User: The target is a bacterial 2Fe-2S iron-sulfur cluster binding domain-containing protein: MTRISYVDAAGDAREVDVRPGLSIADGALFNGVKGIEADCGGCCACATCHVWFDPEWYRRLPPVEELEELMLDHAVDRRETSRLSCQLRVDDALEGLVVHVPQRQYL
The starting binder is a nanobody: QLQLVESGGGLVQAGGSLRLSCTASGSTYRQGWFRQGPGKEREFVASIYVKIGVTYYVDSVKGRFTISRDNAKNTLYLQMNSLKSEDTAVYYCAAATDPLELEYDHWGKGTRVTVSS

Modelled complex:
Amino acid sequence: MTRISYVDAAGDAREVDVRPGLSIADGALFNGVKGIEADCGGCCACATCHVWFDPEWYRRLPPVEELEELMLDHAVDRRETSRLSCQLRVDDALEGLVVHVPQRQYL
Amino acid sequence: QLQLVESGGGLVQAGGSLRLSCTASGSTYRQGWFRQGPGKEREFVASIYVKIGVTYYVDSVKGRFTISRDNAKNTLYLQMNSLKSEDTAVYYCAAATDPLELEYDHWGKGTRVTVSS
């Protein structure tokens, strides 16, 4: 299990244990974290699993692939460290990861 | 304006230890330590989320450095053990005061650490 903290805009956190191999979006959905929707079911056809990372974590994440980059153009409140959480698989290297949940996924 | 004041730097032999302190004049959401070695760019060392206590370290210091806080004193610490010559740098305390701020926007003036071989 990998421990991940989902932090909302007020600074309140939900800390969950996520099974390696699941996505960061799966971790949020399976544990009732609000603000991550994944309307397309994680197939990278939407941007409702949009999250932000601290710069120091962002640099360690796998590179953004072409389809994810295209879908990030549709993310509400996109920032430099934006990722689609459904495209990020959890492993032991992510122990202690902090995921910033945007206030909104829709306009 | 939030003020951050570092202390505890100095000269130490390789293999030795130092503890850095950073006292903040107000509330912080996330704090970190950065360092800048001779002729190098400033680099991230460690961070802590004040409210939830979650910490993160750059790989080169994992197992040797420990970031912590004394919340009653509003003081951030960096315990540096097993020091190496490559740890020689000016160490900066940094803070973000807003959960929406992903960048550190408040910085101390730095404290110098020199590790001699």
Where do they meet?

Advisor: The site spans target strands carrying V7, D12, A13, W52, V98 and H100, a helix carrying E56, W57 and R60, and loop residues including A9, D54 and R79. Numbering is sequential along each chain, with no antibody scheme. All structures and outcomes here come from computation, not from measurement.

User: What does L102E do to the binder?

Advisor: It is predicted to weaken binding greatly. Binder L102 rests against target W52, R79 and H100, and the mutant has no reliable pose. A carboxylate probably suits this partly aromatic patch poorly, despite the nearby arginine.

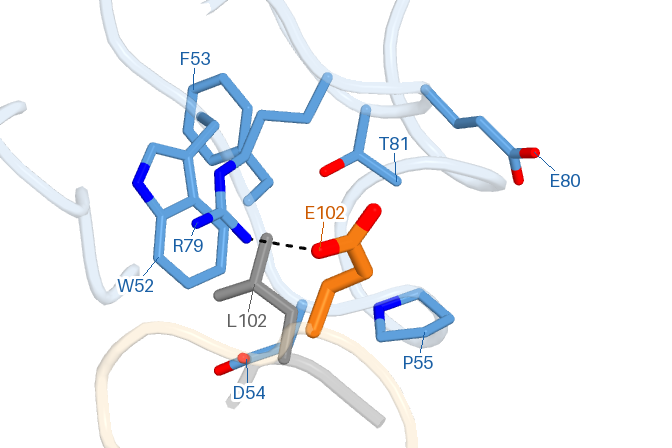
Binder L102E near target W52 and R79, with the old side chain gray, the new one orange and target residues blue. The close-ups each come from a single predicted structure, whose polar contacts are dashed; the text goes by what most predictions agree on, which may be fewer bonds.

User: And L102V?

Advisor: Predicted binding is weaker. Valine keeps target W52 and R79 and adds P55, but loses H100, suggesting that leucine's reach matters. Elsewhere, binder Y29 shifts from target G11 to H100, binder S47 gains a hydrogen bond to target E56, and binder P99 leaves target A10.

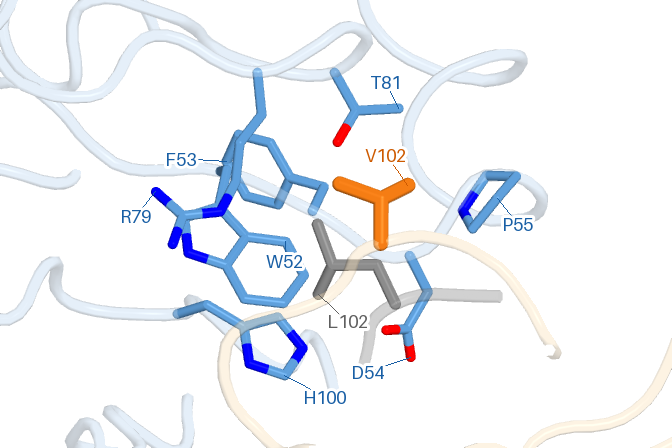
Binder L102V near target W52, P55, R79 and H100.

User: What about L100T?

Advisor: Predicted binding is about the same, so the starting design remains the current lead. Both residues touch target A9 and hydrogen-bond to target R79 through the backbone, which needs no particular side chain.

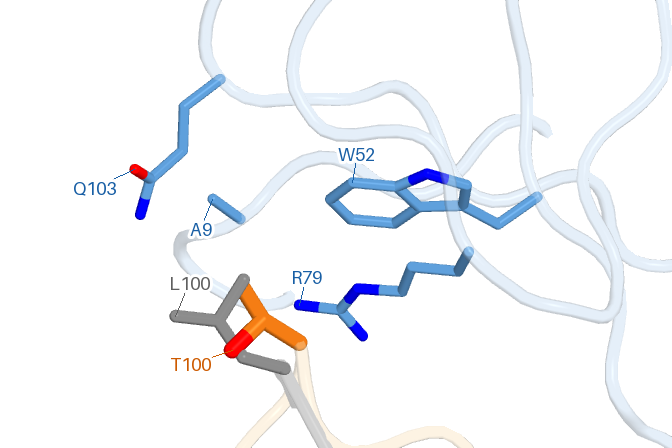
Binder L100T beside target A9 and R79.

User: How do Y49L and L102W fare together?

Advisor: This mutant is predicted to bind far worse, and cannot be placed with confidence. Binder Y49 hydrogen-bonds to target D54 and H100 and lies against V98 and H100. Leucine cannot make those bonds, and tryptophan may crowd the space binder L102 fills. Either substitution could be responsible.

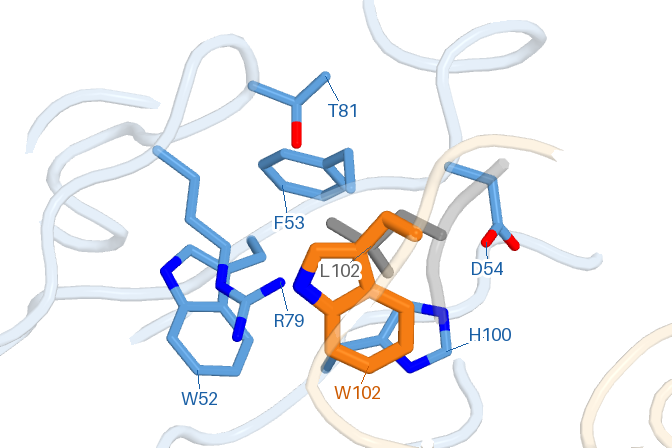
Binder L102W near target W52, R79 and H100.

User: What about L102F with Y104F?

Advisor: The pair is predicted to impair binding, and the pose is uncertain. Y104F removes the hydroxyl that bonds to target E56, while L102F puts a rigid ring where leucine meets target W52. Their effects cannot be separated.

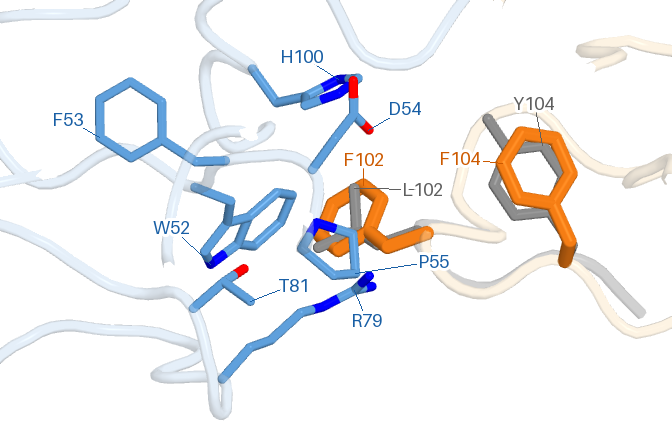
Binder L102F and Y104F with target W52, D54, P55 and R79.

User: And R30K with D105T?

Advisor: Predicted binding hardly changes, and the pair is not kept. Binder R30 forms a salt bridge with target D54, whereas lysine bridges both D54 and E56. Binder L100 also picks up target W52, and binder position 105 has no steady contact either way. Added contacts need not mean a better design.

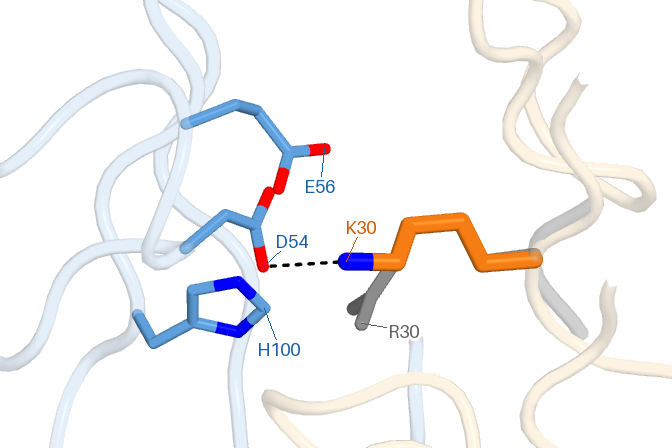
Binder R30K near target D54, E56 and H100.

User: What happens with Y49N and I52A?

Advisor: Predicted binding is much weaker, with no dependable pose. Asparagine is polar but probably too short to replace tyrosine at target D54 and H100, and alanine removes most of the side chain that meets target A13. Both losses may contribute.

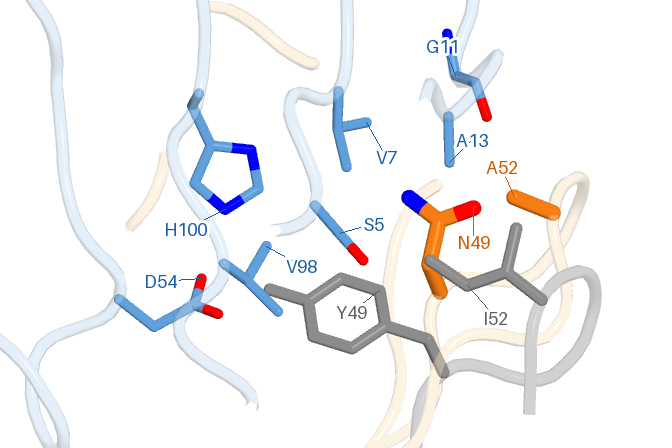
Binder Y49N and I52A near target A13, D54, V98 and H100.

User: How about A96I with L100T?

Advisor: This mutant is predicted to bind better and becomes the current lead. Binder T100 keeps the contacts with target A9 and R79, binder L102 loses its contact with R79, and neither residue at binder position 96 steadily touches the target. Since L100T alone is neutral, A96I seems to matter, alone or in combination. It may support the binding loop's shape, but the contacts do not explain the gain.

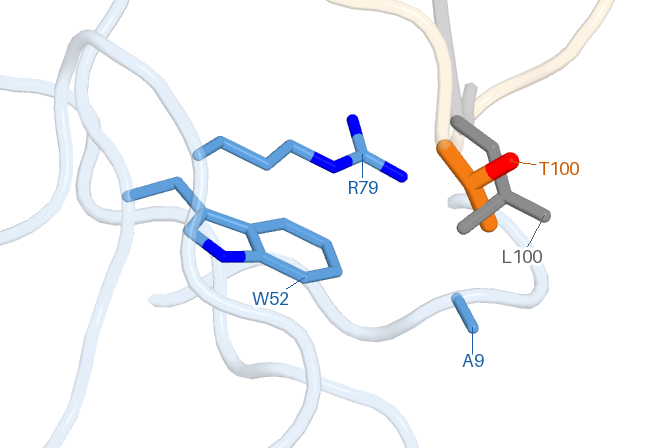
Binder L100T with target A9, W52 and R79.

User: What does R30N do on that background?

Advisor: It is predicted to impair binding severely. In the current lead, binder R30 forms salt bridges with target D54 and E56. The mutant has no trustworthy pose, plausibly because short, neutral asparagine leaves those acids without their positive partner.

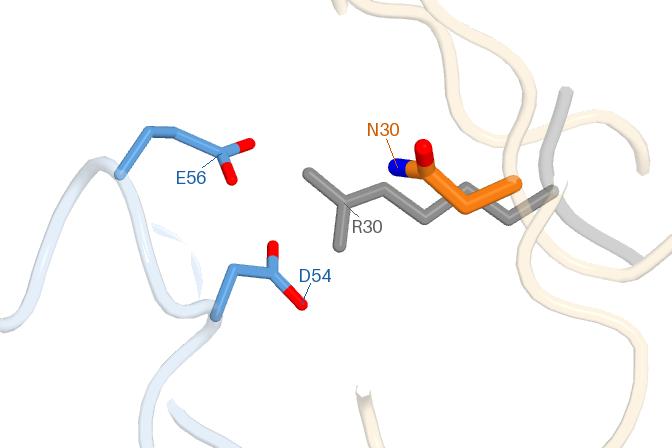
Binder R30N beside target D54 and E56.

User: And I52M with Y56T?

Advisor: Together they are predicted to weaken binding sharply, leaving the pose unresolved. Binder Y56 lies along target E56, W57 and R60 and hydrogen-bonds to R60. Threonine probably cannot cover that helix surface, though methionine may also fit target A13 less well than isoleucine does.

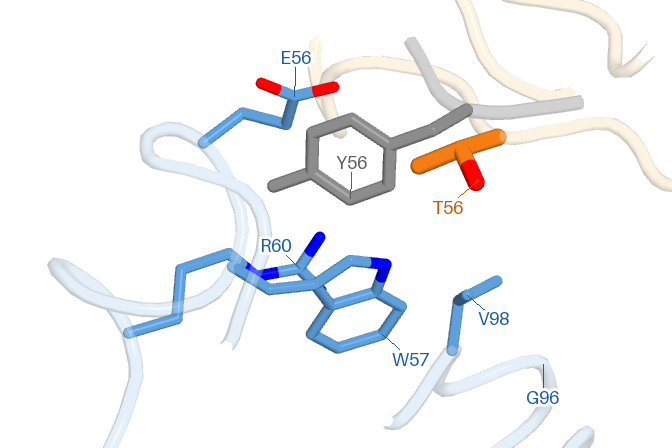
Binder Y56T near target E56, W57 and R60.

User: What do R30K and D105T do now that I96 and T100 are present?

Advisor: Here they are predicted to strengthen binding, and both join the current lead. Lysine bridges target D54 and E56 just as arginine does, and binder T105 has no steady partner, so the contacts explain little and neither substitution can take the credit. The same pair is neutral in the starting design, so its value appears to depend on the background.

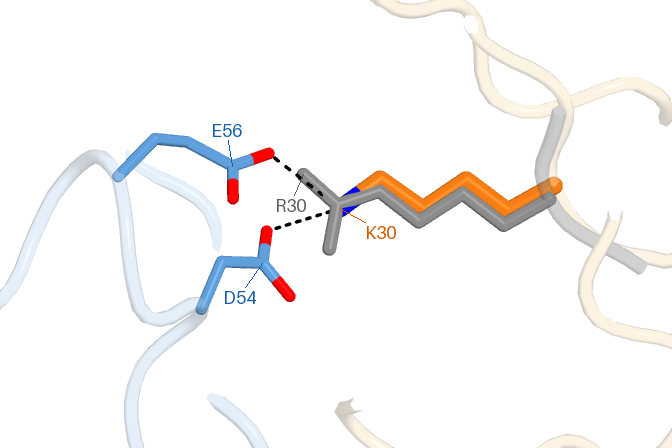
Binder R30K beside target D54 and E56.

User: What about Y49L with I52L?

Advisor: The mutant is predicted to bind much worse, and its placement is unreliable. Binder position 52, next to target A13, stays hydrophobic, but position 49 loses the ring and hydroxyl that engage target D54, V98 and H100. Every mutant replacing binder Y49 fares badly, which implicates it, although none changes it alone.

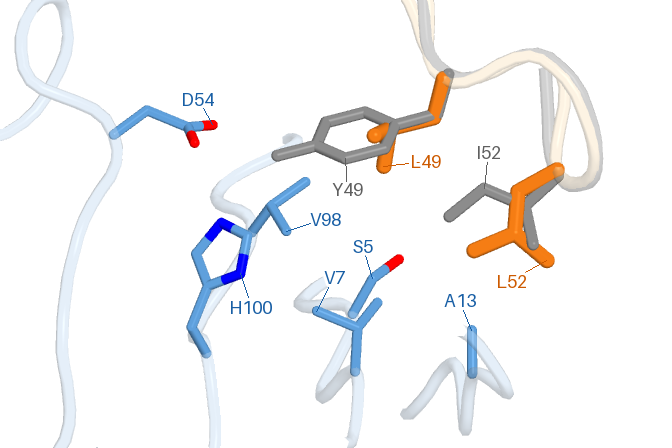
Binder Y49L and I52L, laid onto the earlier design's pose, near target A13, D54, V98 and H100.

User: And S47K with Y56L?

Advisor: Predicted binding is far weaker. Binder S47 only grazes target E56, while lysine forms salt bridges with D54 and E56. Leucine keeps tyrosine's packing on the target helix but loses its hydrogen bond to R60, which gains a backbone bond with binder Y57. Meanwhile, binder K30 loses target E56 and binder Y49 loses target H100. The new lysine may compete for acids that already have partners, though Y56L could also account for the decline.

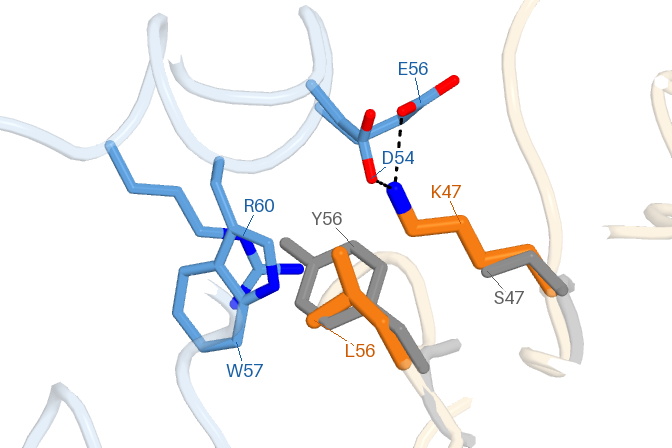
Binder S47K and Y56L with target D54, E56, W57 and R60.

User: What does P99R do?

Advisor: It is predicted to impair binding greatly. Proline sits against target A10 and G11. Arginine instead hydrogen-bonds to the backbone of target V7, D8 and V101 and touches A9 and W52. Binder L102 trades target H100 for P55, while binder Y29 and F44 lose target G11 and E56, respectively. Replacing a compact, rigid residue with a long one probably disturbs the fit across the site.

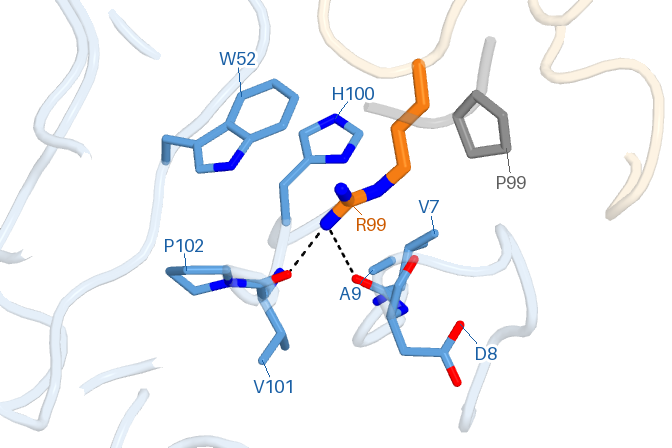
Binder P99R among target V7, D8, A9, W52 and V101.

User: How about Y29F?

Advisor: This substitution is predicted to improve binding and is carried forward. Phenylalanine keeps the contact with target G11 and adds V7. The tyrosine hydroxyl has no steady hydrogen bond to the target, so removing it probably lets the ring settle against this nonpolar surface.

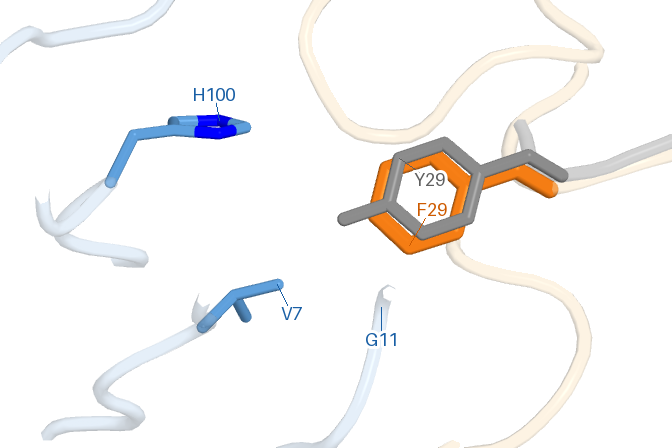
Binder Y29F near target V7, G11 and H100.

User: And T100V?

Advisor: Predicted binding is essentially unchanged, so the current lead keeps threonine. Valine has a similar shape and preserves the contact with target A9 and the backbone bond to R79. Binder L102 regains target R79, with no evident benefit.

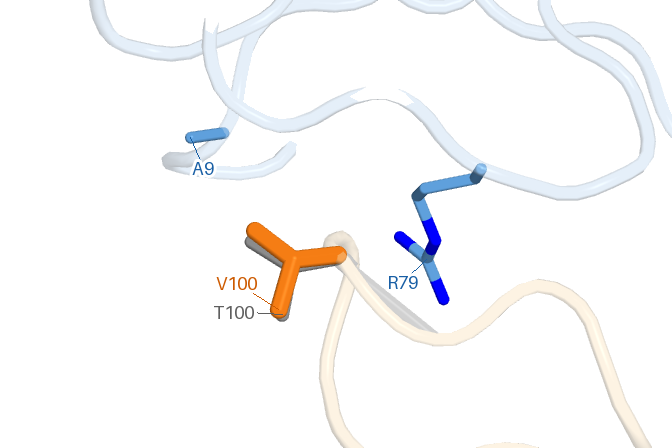
Binder T100V beside target A9 and R79.

User: What about T100A?

Advisor: The mutant is predicted to bind about equally well, and threonine stays. Alanine no longer reaches target A9, but the backbone bond to target R79 persists. The side chain here appears to contribute little.

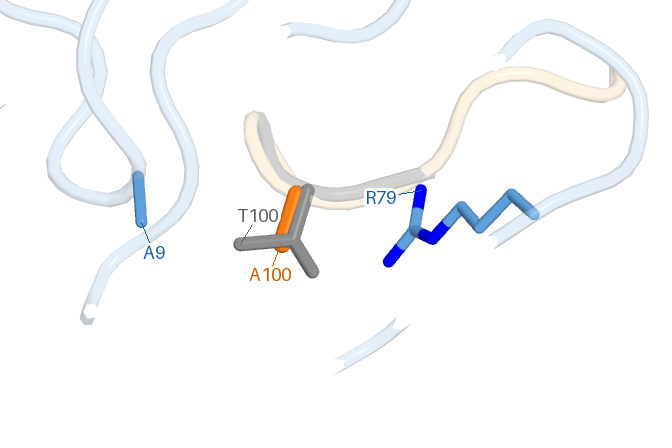
Binder T100A beside target A9 and R79.

User: And I52T with L102Y?

Advisor: These are predicted to weaken binding greatly, and no convincing pose emerges. Threonine offers target A13 a smaller, more polar partner, while tyrosine may be too bulky where leucine meets target W52 and H100. Neither effect is isolated.

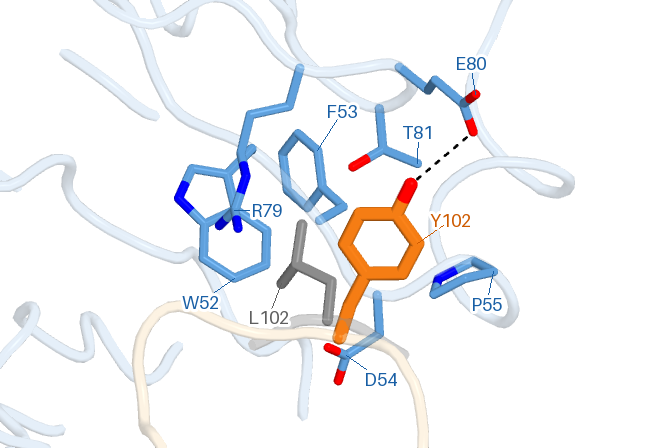
Binder L102Y near target W52, P55 and R79.

User: Which design is best overall?

Advisor: The one carrying Y29F, R30K, A96I, L100T and D105T. It is predicted to bind far better than the starting design, with a confidently modelled interface. Its sequence is: QLQLVESGGGLVQAGGSLRLSCTASGSTFKQGWFRQGPGKEREFVASIYVKIGVTYYVDSVKGRFTISRDNAKNTLYLQMNSLKSEDTAVYYCAAITDPTELEYTHWGKGTRVTVSS

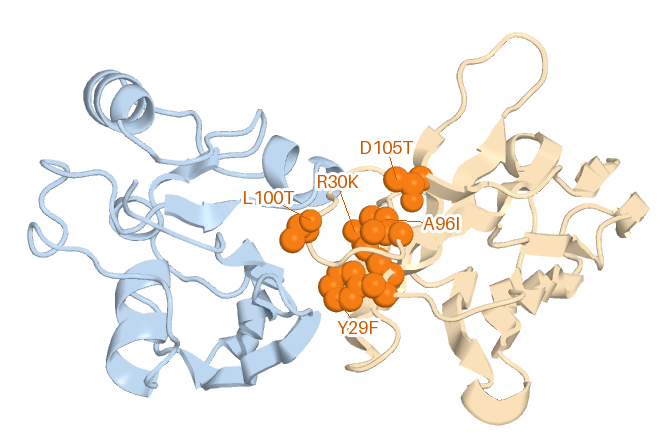
The whole final complex, with the target pale blue, the binder pale orange and side chains that differ from the start as orange spheres.

User: What does this target want from a binder?

Advisor: The predictions favor a positive side chain at binder position 30, facing target D54 and E56, along with closely fitting nonpolar residues: phenylalanine at 29 against target V7 and G11, proline at 99 against target A10 and G11, and leucine at 102 against target W52 and H100.

They also favor tyrosine where it both packs and hydrogen-bonds, at binder position 49 by target D54, V98 and H100, and at binder position 56 along the target helix. Binder I52 on target A13 seems worth keeping too, though the evidence for these three comes only from paired substitutions. Binder K51 forms a salt bridge with target D12, but no mutant tests it. Binder position 100 bonds through the backbone and accepts leucine, threonine, valine or alanine.

The predictions argue against asparagine at binder position 30, arginine at 99, and a shorter or acidic residue at 102. Aromatic residues at 102 and an extra lysine at 47 also look unfavorable, though each appears only alongside another substitution. New polar contacts are not expected to help when they displace the existing fit.